The surface this binder covers, on a DUF1801 domain-containing protein from the Terrabacteria group, combines several loops, neighboring strands and a short stretch of helix. It presents aromatic and aliphatic side chains among charged ones.

Here is the target: MATGKQHPHTAMPSTDELRELIARLHPHHEALYLATHALVLDAVPDVRSEVDLVDGSIGYGARQFGYGGWGMAALQAHKGYVSLFFMQGVELPDPDEVLEGSGKLLRHVKLRSVETLETRAVALRALLSAAKGLHAS

Our starting binder is an antibody Fv: VH: QVQLVQSGAEVKKPGSSVKVSCKASGYPFDYLDINWVRQAPGQGLEWIGQIEPYDGKTNYNAKFQGRVTITVDKSTTTAYMELSSLRSEDTAVYFCAGSIDFYEPRVLHYWGQGTTVTVSS VL: DIQMTQSPSSLSASVGDRVTITCKASQDIGDSLAWYQQKPGKAPKFLIYYADELKWGVPDRFSGSGSGTDFTLTISSLQPEDFATYFCQQSKSLPLTFGQGTKLEIK

Predicted complex (target, then binder):
């Protein structure tokens, strides 16, 4: 395996790694971050996840579901919100128009409260399900 | 973690060319837009151009159009900036910088260590 | 091209001071504004994006504000390691353009 290619993490995060990731979050971002992470795991129960403590993010689906080593989705904390990224979001059906971003492939949803997360939960689960299935055909 | 590692310092004569490399690791190369920025001694920052490794699209500052070529080699996850027809005012530190969607498009989130290019006779 | 003008070009302050640096865009850039810190002999470090969002791991004493054409970077309680030059950069459109820099010297 001497390719020189690196990934931040390839294993499921421990509870301690997750707690360290959120240790610098404001209190309401901790709850929002954990709730969003739980929504992803519930929507895609077989997804593998990994923590990047340098950038404060969780990656989902590396080397799963037809995705490469960088996966299908990622969750990132910001000072004022949590972003759920879809690595090939431009390819996803978005009937509720919740996706934002101008990148080539990536789209994201900004979540500023648990209330917003709950309001958008059906749309987010649909996006996660679509992302999981994107390369099945 | 994202890392950008650049080639070493260069001393060049006027009229020649320089090619600086920037090896990226720690992020999927197709999602990492590579920008080149220079800084003359005691001066501010000047954007030269960028390349999008996903499709090879380049954008150049008009000031450098015709003298600069930015390329990538996806197999080595390396970007290159070649500046031709060098003049003494091209003496500067040349940085590569990566932009990703996680933060904000067209913001330079990760920087190489810089490559000093000195143009003198 | 969108021109970015910083002020002041330099300033001196003491540890513990509150410092404010301003950046003005030649046209409306919304919140498409980033801030960088550069120490002598080093590459710039990315601090703030979208005018007011701190990069993960940046100390809470740093904050950004503004929209449209007028932006500020504030350091609420200056520390010795904050001695550096600070640049703003507009991310609205190409070519990317920077303010000329503000050199912060600690007395």
């Amino acid at each position: 395996m001497a390719t020189g290619k690196q990934h931040p993490h390839t294993a499921m995060p421990s509870t301690d790694e997750l707690r360290e990731l959120i240790a610098r979050l404001h209190p309401h971002h901790e709850a929002l971050y954990l709730a969003t992470h739980a929504l992803v795991l519930d929507a895609v129960p077989d997804v593998r996840s990994e923590v990047d403590l340098v950038d404060g993010s969780i990656g989902y689906g590396a080397r799963q579901f037809g995705y490469g080593g960088w996966g299908m989705a990622a969750l990132q904390a910001h000072k004022g919100y949590v972003s759920l990224f879809f690595m090939q979001g431009v390819e996803l059906p978005d009937p509720d128009e919740v996706l934002e971003g101008s990148g080539k492939l990536l789209r994201h949803v900004k979540l500023r409260s648990v209330e917003t997360l709950e309001t958008r939960a059906v749309a987010l689960r649909a996006l996660l399900s679509a992302a999981k299935g994107l390369h099945a055909s | 973690q994202v890392q950008l590692v650049q080639s070493g310092a260069e001393v060049k004569k006027p009229g020649s060319s320089v090619k600086v490399s920037c090896k990226a690791s720690g992020y999927p190369f197709d999602y990492l837009d590579i920008n080149w920025v220079r800084q003359a001694p005691g001066q501010g920052l000047e954007w030269i151009g960028q390349i999008e490794p996903y499709d090879g699209k380049t954008n150049y500052n008009a000031k450098f159009q015709g003298r600069v070529t930015i390329t990538v080699d996806k197999s080595t996850t390396t970007a290159y900036m070649e500046l031709s027809s060098l003049r003494s005012e091209d003496t500067a530190v040349y940085f590569c910088a990566g932009s990703i969607d996680f933060y904000e498009p067209r913001v330079l989130h990760y920087w190489g260590q810089g490559t000093t290019v000195t143009v003198s006779s | 091209d969108i021109q970015m003008t910083q002020s002041p070009s330099s300033l001196s302050a003491s540890v513990g001071d509150r410092v404010t640096i301003t950046c003005k865009a030649s046209q409306d850039i919304g919140d498409s504004l980033a801030w960088y810190q550069q120490k002598p002999g080093k590459a710039p470090k990315f601090l703030i994006y979208y005018a007011d969002e701190l990069k993960w791991g940046v100390p809470d004493r740093f904050s950004g504000s503004g929209s449209g054409t007028d932006f500020t970077l504030t350091i609420s309680s200056l520390q010795p390691e904050d001695f550096a030059t600070y640049f703003c950069q507009q991310s609205k459109s190409l070519p990317l353009t920077f303010g000329q820099g503000t050199k912060l010297e600690i007395k």

Numbering is sequential along each chain. Binder residues are labelled heavy or light, and the rest belong to the target. Every structure and outcome we discuss is predicted, not measured. Each mutant is built on, and compared with, the incumbent, the best design so far.

## Heavy 28, 30 and 101

We begin with heavy Pro28Ala, Asp30Ile and Asp101Glu, which together are predicted to strengthen binding greatly. In CDR-H1, heavy Ala28 still rests on Trp70, while heavy Ile30 reaches Leu105, replacing an aspartate with no steady partner. In CDR-H3, heavy Glu101 only grazes Leu106 and its surroundings. Heavy Val2 and Ile100 also gain Trp70, and heavy Tyr27 gains Gly69. Better hydrophobic coverage may explain the gain. This becomes the incumbent.

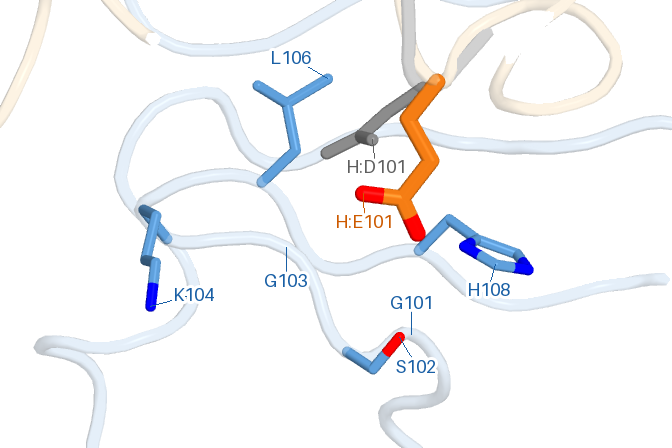
Heavy Asp101Glu near target Gly103 and Leu106, with the old side chain gray, the new orange and the target blue. Each close-up shows one of several predicted models, with close polar atoms joined by dashes; some don't hold up in repeat predictions, and the text doesn't count them.

## Heavy 101

Reverting one edit, heavy Glu101Asp, leaves predicted binding about the same. Glancing contacts give way to a hydrogen bond with the Gly103 backbone. Either acid seems acceptable here, suggesting that the CDR-H1 edits drove the earlier gain. We keep the glutamate.

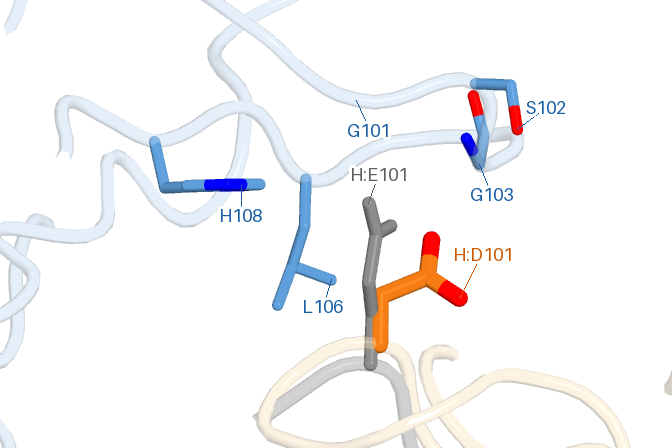
Heavy Glu101Asp beside target Gly101, Ser102 and Gly103.

## Light 53

Light Glu53Asp, in CDR-L2, is expected to help. Both acids hydrogen-bond to the Lys79 backbone, but aspartate also packs against His78 and Lys79. The shorter side chain probably lets the surfaces fit more closely. We carry it forward.

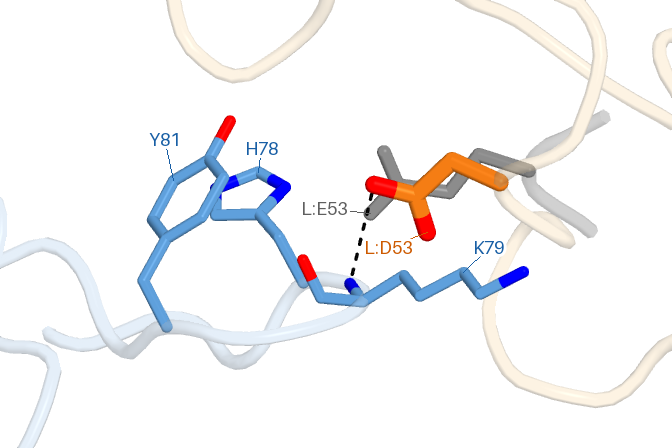
Light Glu53Asp with target His78, Lys79 and Tyr81.

## Heavy 33 and 53

Pairing heavy Asp33Leu with Pro53Gly is computed to be favorable. Neither position touches the target steadily, before or after, although heavy Glu52 now leans on Lys104. Direct contacts don't explain this; the CDR-H1 and CDR-H2 loops may settle differently. Both edits join the incumbent.

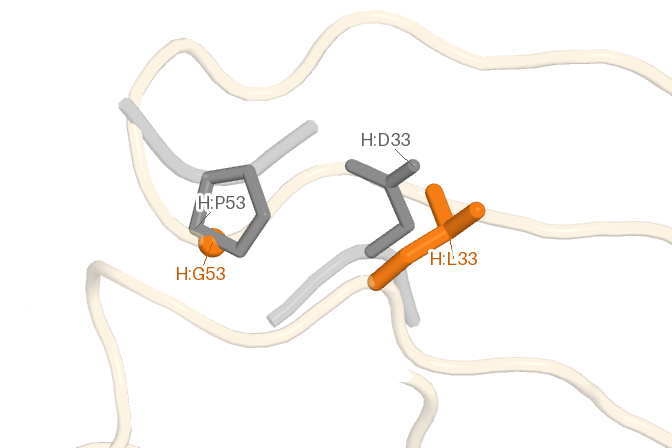
Heavy Asp33Leu and Pro53Gly, with no target residue near enough to draw.

## Heavy 101 and light 53

With heavy Glu101Asp and light Asp53Glu, the design is predicted to bind much worse. Heavy 101 keeps Leu106 but loses the backbone hydrogen bond its glutamate now makes to Gly103. Light 53 loses His78, and light Asp52 leaves Lys79. The earlier single edits cast more suspicion on light 53, though the background has changed.

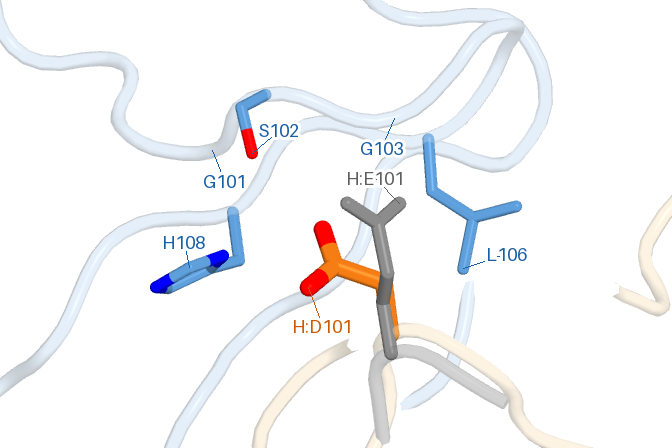
Heavy Glu101Asp near target Gly103 and Leu106.

## Light 49 and 53

Light Tyr49Leu plus Asp53Asn is expected to hurt badly, and the binder cannot be placed reliably. In the incumbent, framework light Tyr49 hydrogen-bonds to His78, and both positions pack against it. Leucine cannot make that bond, and asparagine removes a negative charge beside Lys79. Either loss could matter.

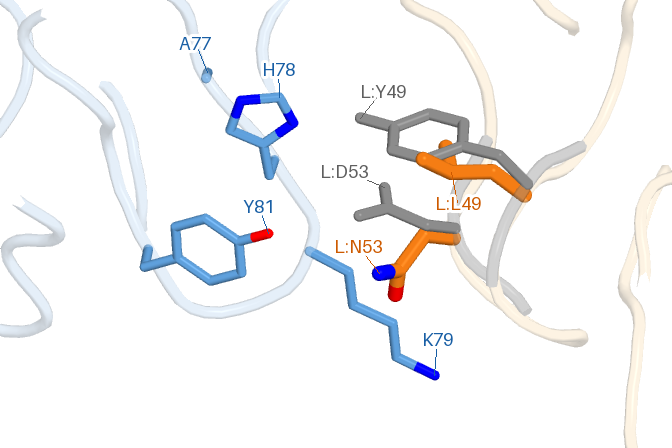
Light Tyr49Leu and Asp53Asn, overlaid on the incumbent's pose near target His78 and Lys79.

## Heavy 31 and 54

Heavy Tyr31Trp with Tyr54Asp is computed to be strongly unfavorable, leaving the docking uncertain. Heavy Tyr31 normally lies across Trp70, Met87, Leu105 and Leu106, and heavy Tyr54, in CDR-H2, covers Lys104 and Leu105. Tryptophan may crowd this patch, while aspartate offers little nonpolar surface.

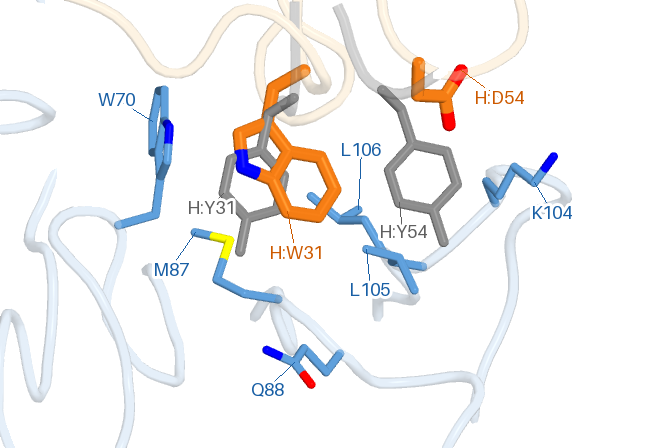
Heavy Tyr31Trp and Tyr54Asp by target Trp70, Met87, Lys104 and Leu105.

## Light 56

On its own, light Trp56Pro is predicted to weaken binding sharply. This CDR-L2 tryptophan hydrogen-bonds to the Leu21 backbone and packs against Leu21, Arg24, Leu53, Asp55 and Gly56. Proline retains only Asp55, and nearby bonds fail too, including that of heavy Tyr110 to Asp55. The broad indole ring apparently anchors this edge.

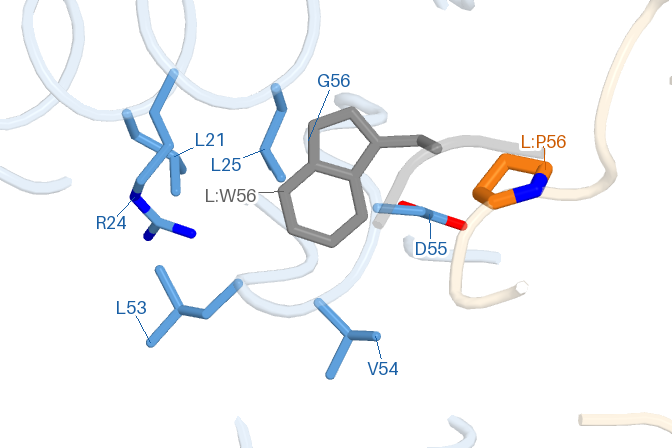
Light Trp56Pro among target Leu21, Arg24, Leu53 and Asp55.

## Heavy 27 and 110, light 56

Combining heavy Tyr27Leu, heavy Tyr110Ile and light Trp56Arg is expected to hurt severely, and no trustworthy complex emerges. Gone are the ring against Gly69 and Trp70, the CDR-H3 hydroxyl bonded to Asp55, and the indole on Leu21. We cannot apportion the damage.

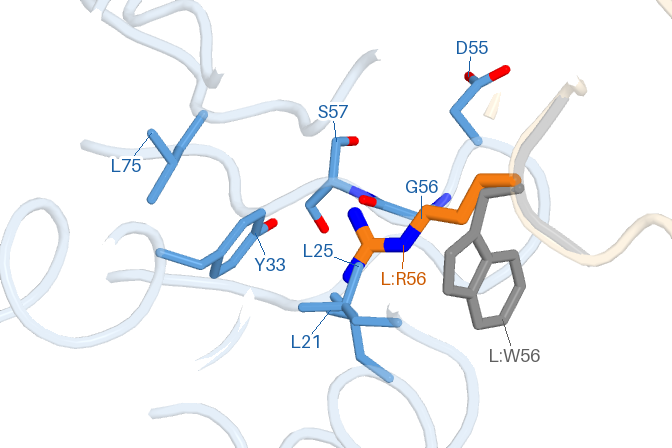
Light Trp56Arg, overlaid on the incumbent's pose near target Leu21, Leu25 and Asp55.

## Heavy 102

The single CDR-H3 edit heavy Phe102Gln is predicted to bind far worse. Phenylalanine nestles among Trp70, Ala74, Phe85, Met87 and Leu106. Glutamine keeps only Phe85 of these, adding hydrogen bonds to Gln76 and, through backbone, His78, while heavy Tyr103 loses its bond to Asp55. Polar bonds seem a poor exchange for filling this greasy pocket.

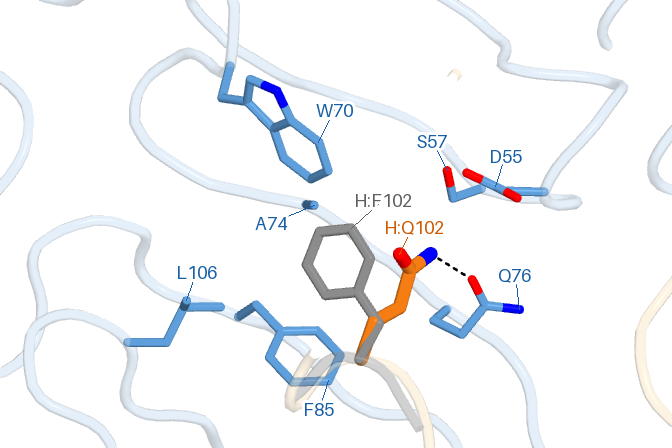
Heavy Phe102Gln amid target Trp70, Gln76, Phe85 and Leu106.

## Heavy 31 and light 49

For heavy Tyr31Asn with light Tyr49Ser, the computed effect is very unfavorable, and the binding position is unresolved. Small polar side chains replace the rings on the Trp70 patch and His78, and probably cannot span the same gaps.

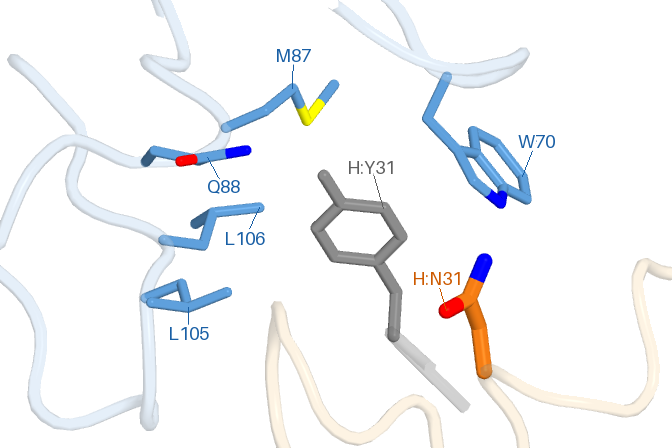
Heavy Tyr31Asn facing target Trp70, Met87 and Leu105.

## Heavy 110 and light 56

Heavy Tyr110Arg and light Trp56Ile together are predicted to weaken binding greatly. Despite its complementary charge, arginine makes no lasting contact where tyrosine bonded to Asp55. Isoleucine holds Arg24, Asp55 and Gly56 but gives up Leu21 and Leu53. Shape may matter more here than charge or hydrophobicity alone.

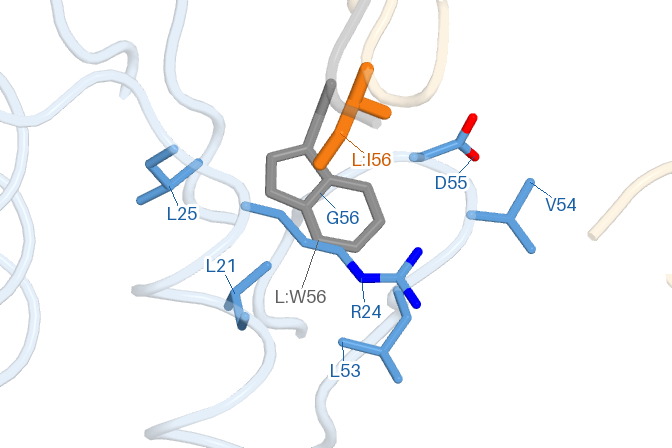
Light Trp56Ile near target Leu21, Arg24 and Gly56.

## Heavy 103 and light 53

Heavy Tyr103Asn alongside light Asp53Glu is expected to hurt a great deal. The CDR-H3 tyrosine packs on and hydrogen-bonds to Asp55 and Gln76; asparagine, probably too short, just brushes Gln76. Glutamate again loses His78, as does the ring of light Tyr49, so both edits may contribute.

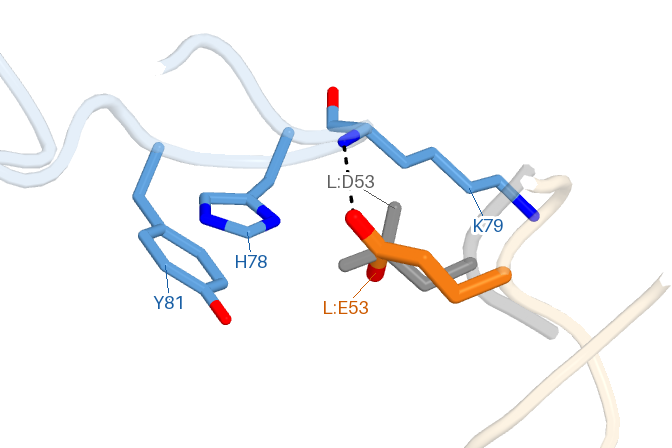
Light Asp53Glu beside target His78, Lys79 and Tyr81.

## Heavy 31 and 110, light 50

A mutant carrying heavy Tyr31Phe, heavy Tyr110Phe and light Tyr50Ile is predicted to bind much worse, with no dependable placement. Heavy 31 keeps a ring for the Trp70 patch, and light Tyr50, in CDR-L2, only skimmed Tyr81. Losing the hydroxyl that bonds heavy 110 to Asp55 is a plausible cause, though it is not isolated.

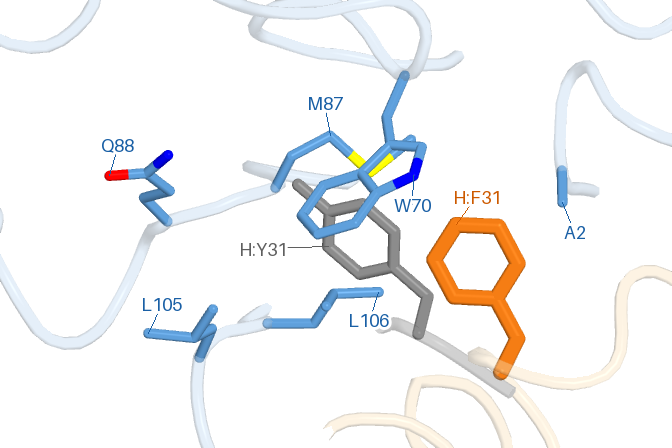
Heavy Tyr31Phe against target Trp70, Met87 and Leu105.

## Heavy 100 and 109

Heavy Ile100Val with His109Ala, both in CDR-H3, is predicted to strengthen binding. Valine keeps the contact with Trp70, and heavy 109 has no steady partner either way. Heavy Tyr103 actually lets go of Gln76, and light Trp56 of Asp55, so the contacts leave the gain unexplained. This mutant is the new incumbent.

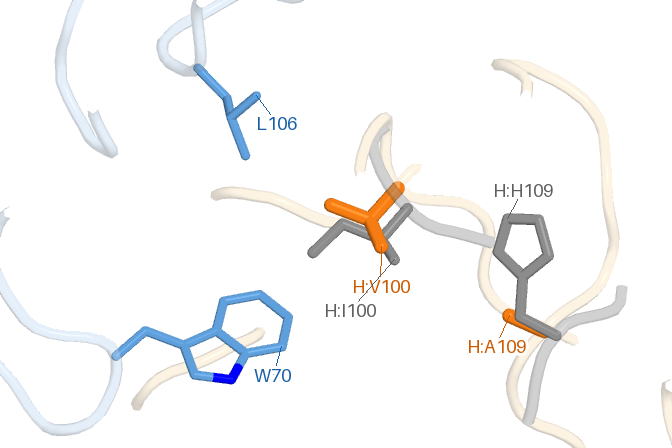
Heavy Ile100Val and His109Ala, shown with target Trp70 and Leu106.

## Heavy 52 and 101

Heavy Glu52Thr plus Glu101Arg is computed to be highly unfavorable, and the complex is poorly defined. Heavy Glu52, in CDR-H2, had packed on Lys104, while heavy Glu101 hydrogen-bonded to Ser102 and the Gly103 backbone. Removing both acids and adding a positive charge probably suits this lysine-bearing loop poorly.

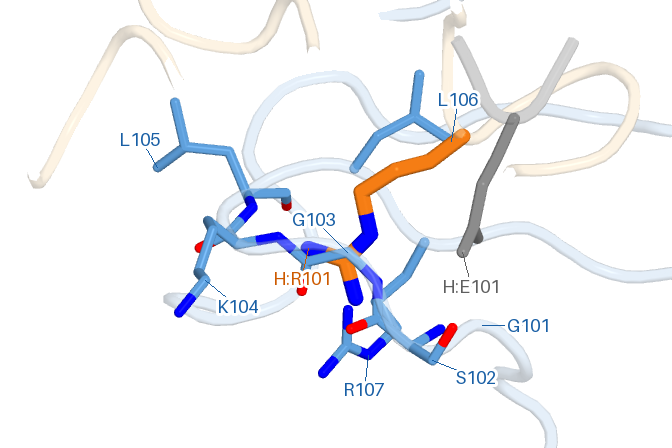
Heavy Glu101Arg, overlaid on the incumbent's pose near target Ser102, Gly103 and Lys104.

## Heavy 32 and 103, light 54

Together, heavy Leu32Val, heavy Tyr103Phe and light Leu54Ser are expected to hurt heavily, and the binder's orientation is in doubt. Heavy Leu32, in CDR-H1, hardly reached Trp70. Likelier causes are the missing hydroxyl for Asp55 and the loss of the CDR-L2 leucine that covered Leu25.

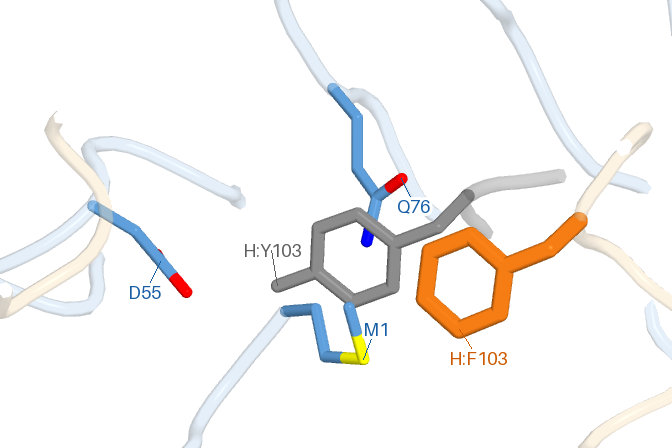
Heavy Tyr103Phe near target Asp55 and Gln76.

## What this target wants

The best design carries heavy Pro28Ala, Asp30Ile, Asp33Leu, Pro53Gly, Ile100Val, Asp101Glu and His109Ala, plus light Glu53Asp. It has a confidently modelled interface and is predicted to bind far better than the start.

Its sequence is: VH: QVQLVQSGAEVKKPGSSVKVSCKASGYAFIYLLINWVRQAPGQGLEWIGQIEGYDGKTNYNAKFQGRVTITVDKSTTTAYMELSSLRSEDTAVYFCAGSVEFYEPRVLAYWGQGTTVTVSS VL: DIQMTQSPSSLSASVGDRVTITCKASQDIGDSLAWYQQKPGKAPKFLIYYADDLKWGVPDRFSGSGSGTDFTLTISSLQPEDFATYFCQQSKSLPLTFGQGTKLEIK

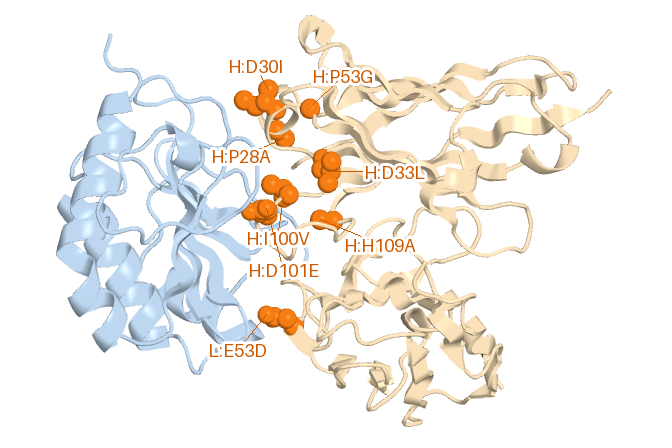
The final complex, with the target pale blue, the binder pale orange and the changed side chains as orange spheres.

The predictions favor large aromatics at two anchors, the clearest evidence coming from single edits: heavy Phe102 against Trp70, Phe85, Met87 and Leu106, and light Trp56 against Leu21 and Arg24. Light 53 prefers a short acid beside His78 and Lys79.

Combined edits suggest, less firmly, keeping heavy Tyr31 and Ile30 on the Leu105 patch, heavy Tyr103 and Tyr110 with their hydroxyls on Asp55, and light Tyr49 on His78. They also favor acids toward the Lys104 loop, including at heavy 101.

Avoid shrinking the aromatic anchors, trading hydrophobic packing for polar bonds, or pointing positive charge at that loop. The room for predicted improvement seems to lie in modest edits around the anchors, including positions that never steadily touch the target.